Tuning a minibinder against Methanosphaera Msp_0099

The starting design is an 89-residue helical minibinder that rests its first helix, the following loop and its third helix against a helical face of the target, the UPF0305 protein Msp_0099 from Methanosphaera.

Target sequence: MKYNTLKEILKEKIREVTLQELYDLSFEFNEDTKYLPREYKKKYIESVLNVIINRFNSLKNTQENFEGEVTKKEASEINKILTKTNNRLTDALNVIVVYATYLKREPIHLPGTEFPGMQSIYTDGENYYCPIKRYHIDNDKALCRYCVAKETDI

Starting binder sequence: SREEVRARRNELLKQIFMVFNGALVEPLSLSELKRLVREVARYYDKGDLELFIEVGETLYERAVAKGEKEFAEAARQLVELLKEALRRM

Co-folded model of the target and the binder:
Amino acid sequence: MKYNTLKEILKEKIREVTLQELYDLSFEFNEDTKYLPREYKKKYIESVLNVIINRFNSLKNTQENFEGEVTKKEASEINKILTKTNNRLTDALNVIVVYATYLKREPIHLPGTEFPGMQSIYTDGENYYCPIKRYHIDNDKALCRYCVAKETDI
Amino acid sequence: SREEVRARRNELLKQIFMVFNGALVEPLSLSELKRLVREVARYYDKGDLELFIEVGETLYERAVAKGEKEFAEAARQLVELLKEALRRM
């Protein structure tokens, strides 16, 4: 399968997502953070909303040409991620994950995104590094499980 | 440019969701909410405002059902201002 074919499949899937569903997705992340200090909760929710809104609209509007073909390994991973669940919000989020990871080749959170404690995603020119990934890797709802950014202690 | 308009629209939508989520450190004042809605009306059409109102009304119903007064009031305030803006469009 060509990457451009994957792009069109993802665009079709995101077309089904309503504004109400995007809100409901944002609200679920808000519930996950209800025990955090309010200032940290604000920054986390803002970063999640940036991902949801910017990635959703980027995919919806993209005219970018993606050269090449999906590898056998990538196809297996993509098929796993895109397997429908009983939760439409998880399904919508997984479309965004595949777009960021396998087409844009970017961390799920945009580079430069600031997290609580003045931490941010950074790059050394070869890899992306995410300071919060290690805290979320075991969370089934976490975006980080499929992110191209590497864990970091710093 | 088209990129600047898209970026502004994304930022405004984010702010609407922040209000509806009750995720702000301090609630927006009435004047701040009016300013937000004025900007929303510049970048979104009538159909978009109708969708934002629908989301807020659904949230209000859910919040009332759960007894979550803070979320219900945030939804109510923003929805009323969106309706006023829609009427003037």

On binder helix 1, L13, F17 and M18 cover a hydrophobic strip that includes target L19, I45, L49 and I53. The loop backbone hydrogen-bonds to target R38, while helix 3 lies over target L19, Q20 and Y23. All structures and changes in binding here are computed, and none is measured. Residues belong to the binder unless labelled as the target's, and each trial mutates the best design so far, the incumbent.

1. Q: N21 on helix 1 hydrogen-bonds to target S26 and N30, V25 in the loop lies against target R38, E39 and K42, and L59 on helix 3 touches target Y23. Does binding survive N21→F/V25→Y/L59→A intact? A: No, it is predicted to weaken, and the starting design stays. The variant has no reliable placement on the target, so its contacts cannot show which mutation is responsible.

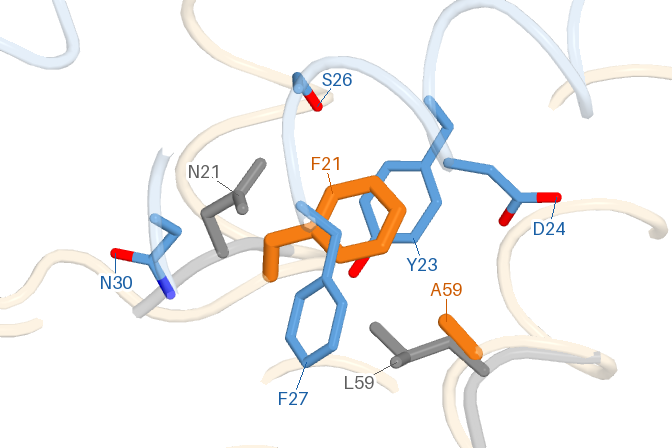
N21→F and L59→A are overlaid on the incumbent's pose near target Y23, S26 and N30, with old side chains gray, new ones orange and target residues blue. Only one of the repeated predictions is pictured each time, with dashes for its possible hydrogen bonds; only those that persist from model to model count as bonds in the text.

2. Q: F17 on helix 1 nestles among target L19, L22, Y23, L49 and I53, V25 meets target R38, and E70 on helix 4 has no lasting contact. Is the effect of F17→V/V25→K/E70→Y on affinity positive, negative or null? A: Negative, by prediction, with no dependable pose. Valine may underfill the hydrophobic pocket, and lysine may be repelled by target R38 and K42, though neither is tested alone.

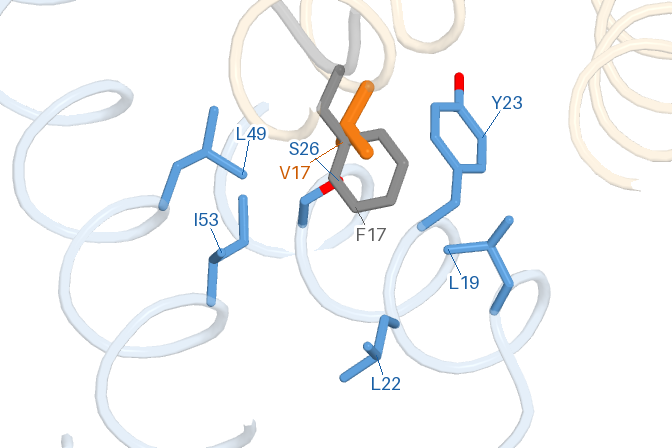
F17→V is overlaid on the incumbent's pose among target L19, L22, Y23, L49 and I53.

3. Q: F20 on helix 1 leans on target Y23, next to N21 and its bonds to target S26 and N30. With F20→V/N21→Y, should we expect the binder to improve? A: No, expect a decline. The bound arrangement is uncertain, but valine plausibly covers less of the target's tyrosine, and a ring at position 21 may be too bulky.

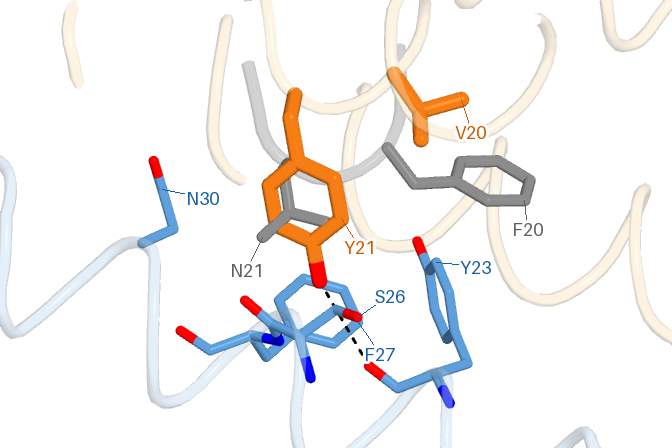
F20→V and N21→Y appear with target Y23, S26, F27 and N30.

4. Q: N21 bonds to target S26 and N30, the loop's L24 holds target R38 through a backbone hydrogen bond, and L51 on helix 3 grazes target L19. Tighter or looser binding after N21→G/L24→A/L51→I? A: Looser, as modelled, so the starting design remains the incumbent. No trustworthy pose emerges. Glycine cannot make a side-chain hydrogen bond and may also fray the end of helix 1.

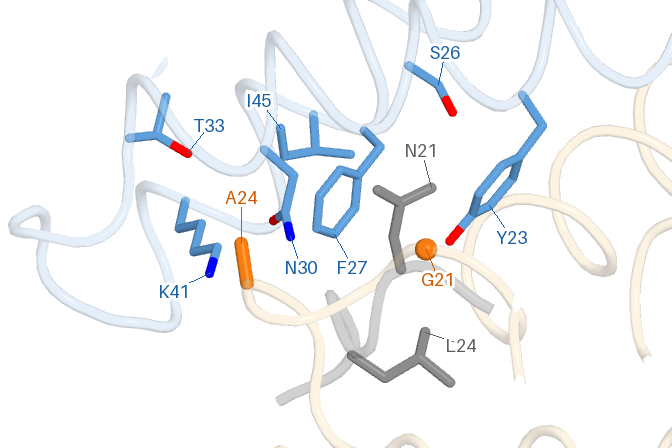
N21→G and L24→A are overlaid on the incumbent's pose near target S26, N30, K41 and I45.

5. Q: L24 meets target R38 through its backbone, and V55 on helix 3 rests on target L19 and Y23. How does L24→Y/V55→T compare with the incumbent? A: It is predicted to outperform it by a wide margin and becomes the new incumbent. Y24 keeps the backbone bond, while T55 stays on target Y23 and hydrogen-bonds to target Q20. Elsewhere, M18 reaches target K42 and N21 gains a bond to target N30. The interface may be better seated overall, but neither mutation can take sole credit.

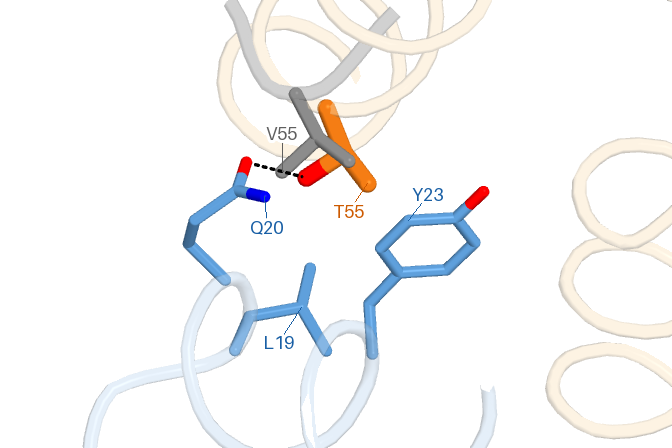
V55→T is shown beside target L19, Q20 and Y23.

6. Q: V25 sits against target R38, E39 and K42, and T55 bonds to target Q20. Does V25→Y/T55→V favour or disfavour binding? A: It strongly disfavours predicted binding and is dropped. Y25 keeps the same neighbours and adds a backbone bond to target R38, but F71 on helix 4 loses touch with that arginine. V55 trades the hydrogen bond for packing against target L19 and Q20. The large tyrosine may disturb the loop's surroundings, although the two effects cannot be separated.

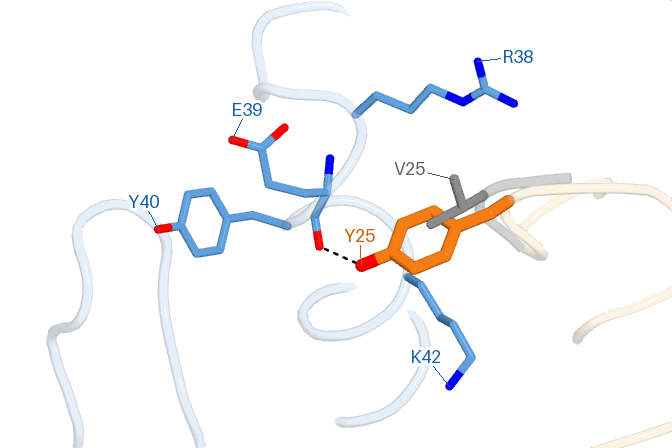
V25→Y is shown with target R38, E39, Y40 and K42.

7. Q: On helix 1, K14 forms a salt bridge with target E46, F17 fills the hydrophobic pocket, and N21 bonds to target S26 and N30. Does binding come through K14→I/F17→I/N21→K intact? A: No, it weakens sharply in the prediction, leaving no credible pose. Giving up a charge pair, an aromatic anchor and a compact polar group together probably costs too much.

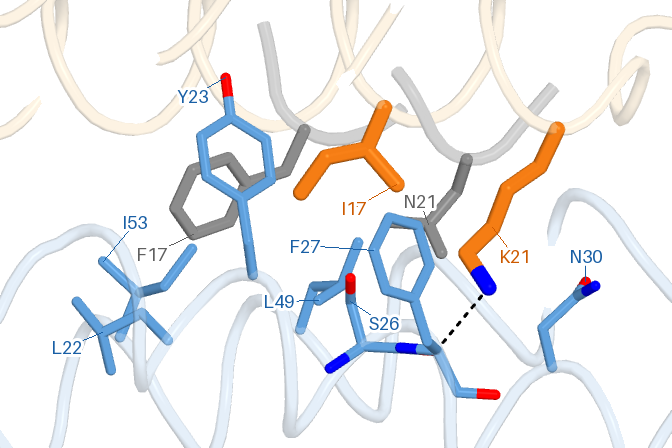
F17→I and N21→K appear among target L22, Y23, S26, N30 and L49.

8. Q: Along helix 1, V5 has no stable target contact, L13 touches target L19 and I53, and N21 bonds to target S26 and N30. Is the effect of V5→E/L13→M/N21→L positive, negative or null? A: About null, as computed, so the incumbent stays. M13 keeps the same partners. L21 retains the backbone bond to target N30 and nestles against target Y23, S26, F27 and L49, so hydrophobic packing may offset the lost side-chain hydrogen bonds.

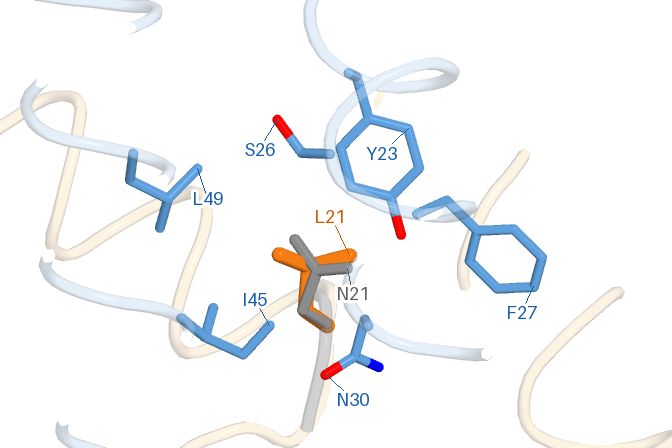
N21→L is shown with target Y23, S26, F27, N30 and L49.

9. Q: L13 and helix 3's F52 both touch target L19, while N21 faces target S26 and N30. Should we expect L13→M/N21→L/F52→Y to improve the binder? A: No, expect no meaningful change, and the incumbent holds. M13 and L21 sit as in the previous trial, and Y52 still rests on target L19. Its added hydroxyl seems to find no partner on the target.

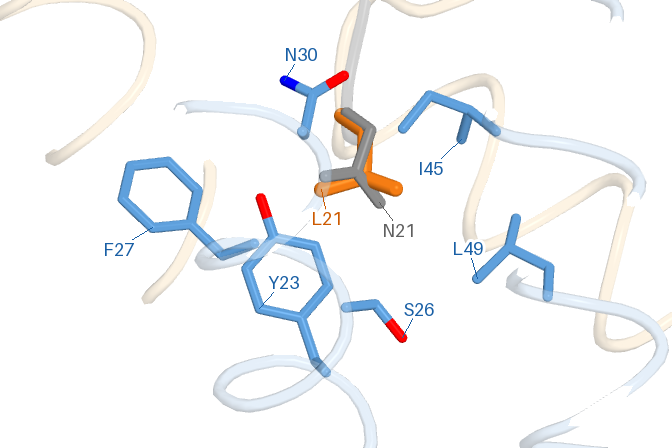
N21→L appears amid target Y23, S26, F27, N30 and I45.

10. Q: M18 on helix 1 lies among target K42, I45, E46 and L49, N21 bonds to target S26 and N30, and R62 on helix 3 pairs with target D24. Tighter or looser after M18→F/N21→Y/R62→K? A: Much looser, by prediction, and the variant cannot be placed reliably. Lysine preserves the charge at position 62, so crowding by the two rigid rings is a likelier, though unproven, explanation.

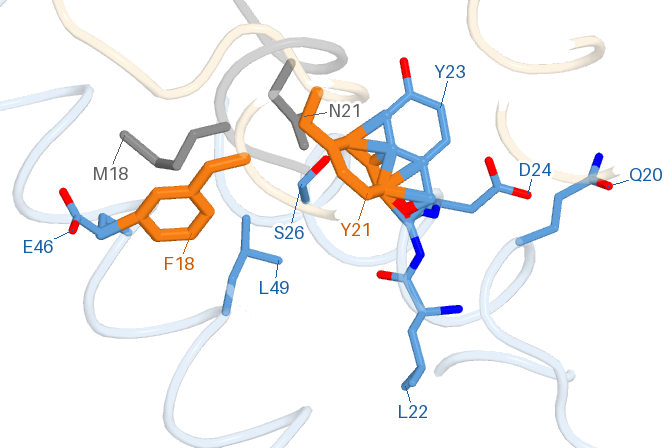
M18→F and N21→Y are shown with target Y23, S26, E46 and L49.

11. Q: F20 leans on target Y23, V25 on target R38, E39 and K42, and R62 on target F27 while pairing with target D24. How does F20→M/V25→A/R62→E fare against the incumbent? A: It is expected to fall far short. M20 keeps its contacts, but A25 only brushes target R38 and E62 has no steady partner. Despite some new packing elsewhere, F17 leaves target L19 and K66 loses its salt bridge to target E31. Thinner loop packing and repulsion from the target's acidic patch may both contribute.

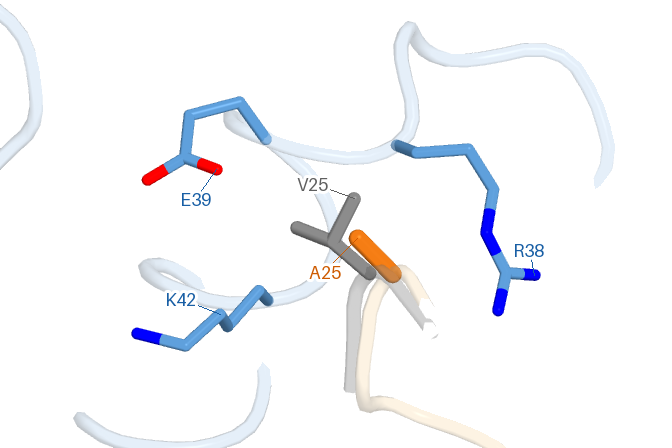
V25→A is shown beside target R38, E39 and K42.

12. Q: M18 touches target K42, I45, E46 and L49, and the backbone of Y24 bonds to target R38. Does M18→R/Y24→W favour or disfavour binding? A: It heavily disfavours modelled binding, and no convincing pose is found. Arginine may force a charge against hydrophobic target I45 and L49, while the tryptophan's part is unknown.

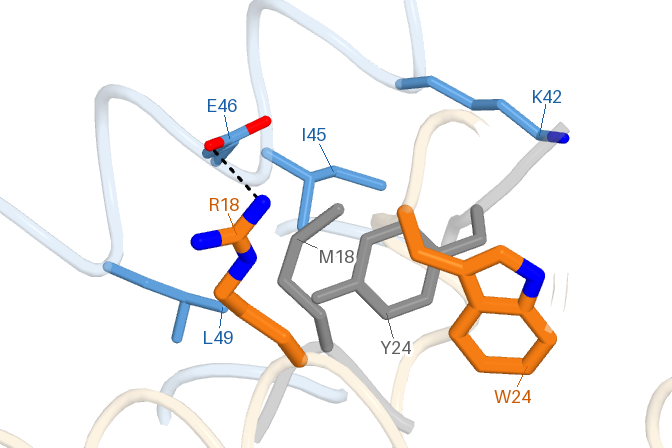
M18→R and Y24→W appear with target K42, I45, E46 and L49.

13. Q: L13 touches target L19 and I53, T55 bonds to target Q20, and L59 rests on target Y23. Does binding survive L13→M/T55→V/L59→G intact? A: Yes, and it is predicted to improve, making this the incumbent. M13 keeps its partners, V55 meets target L19, Q20 and Y23, and G59 hardly reaches target Y23. T58 now bonds to target Q20 and touches target Y23, Y24 replaces M18 against target K42, and N21 loses a bond to target N30. Removing bulk at position 59 may let helix 3 settle closer, though no variant isolates that change.

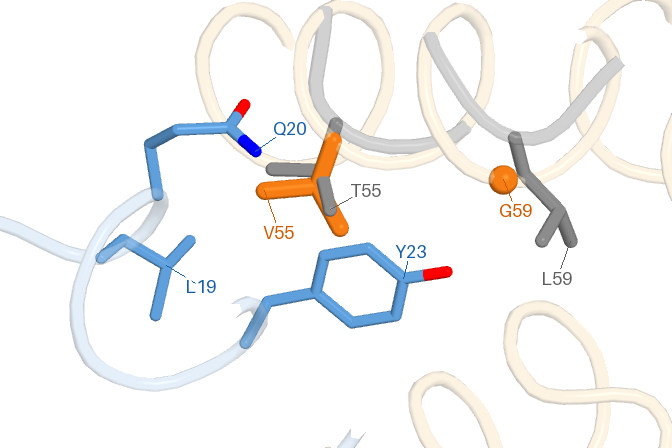
T55→V and L59→G are shown with target L19, Q20 and Y23.

14. Q: F20 lies on target Y23, L51 grazes target L19, and R62 touches target Y23 and F27 while pairing with target D24. Is the effect of F20→V/L51→I/R62→W on affinity positive, negative or null? A: Negative, as computed, so it is set aside. V20 still meets target Y23 and I51 gains a firmer contact with target L19, but W62 keeps only target F27. F17 also slips off target L19, and Y24 loses its bond to target R38, which suggests a poorer fit well beyond the mutated sites.

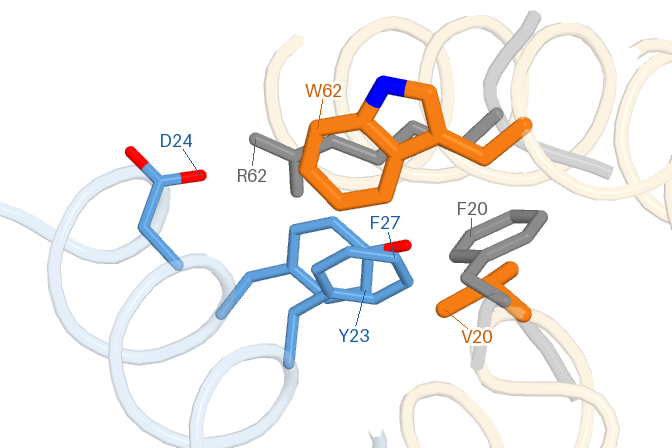
F20→V and R62→W appear beside target Y23, D24 and F27.

15. Q: N21 bonds to target S26 and N30, and R62 pairs with target D24. If we introduce N21→Q/R62→W, should the binder improve? A: No, expect about the same binding, and the incumbent stays. Q21 preserves the hydrogen bonds and reaches target F27, which W62 also touches. The salt bridge seems dispensable here, hinting that the previous decline owes more to F20→V or L51→I, unless glutamine is compensating.

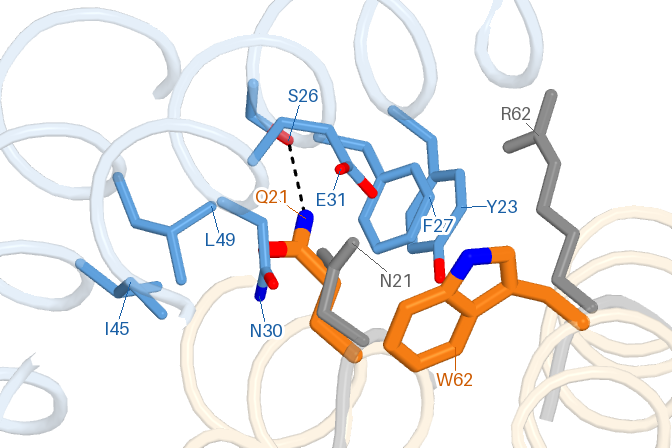
N21→Q and R62→W are shown with target Y23, S26, F27, N30 and E31.

The best design overall comes from trial 13. It differs from the start by L13→M/L24→Y/L59→G and is predicted to bind far better, with a confidently modelled interface.

Final binder sequence: SREEVRARRNELMKQIFMVFNGAYVEPLSLSELKRLVREVARYYDKGDLELFIEVGETGYERAVAKGEKEFAEAARQLVELLKEALRRM

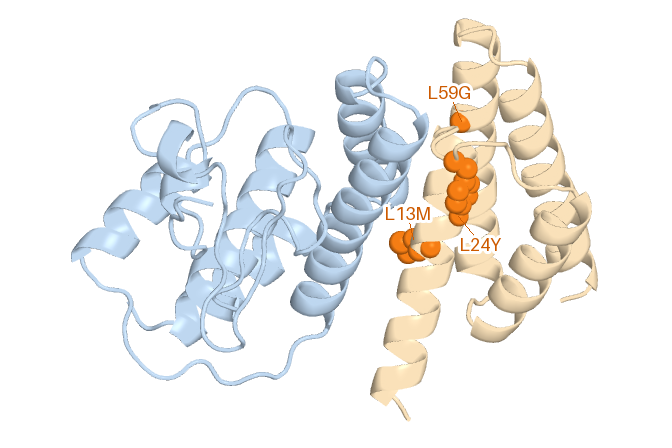
The whole final complex shows the target in pale blue and the binder in pale orange, with side chains that differ from the start as orange spheres.

So what does this target want? The predictions favour a hydrophobic face on helix 1: leucine or methionine at 13, F17 in the pocket between target L19 and L49, flexible M18 beside it, and F20 over target Y23. Polar contacts frame that face, with N10 bonding to target N54 and N57, and K14 pairing with target E46. Position 21 accepts medium-sized, uncharged asparagine, glutamine or leucine.

In the loop, the predictions favour Y24 and V25 against target R38 and K42. On helix 3, they accept valine or threonine at 55, and the best design combines G59 with a T58 hydrogen bond to target Q20. R62 and K66 complement target D24 and E31, although tryptophan can serve at 62 alongside Q21.

The changes to avoid are inferred from mutations made in groups. Predicted binding falls in every variant that shrinks F17 or F20, puts arginine or phenylalanine at 18, places an aromatic, lysine or glycine at 21, replaces V25, or sets an acid at 62.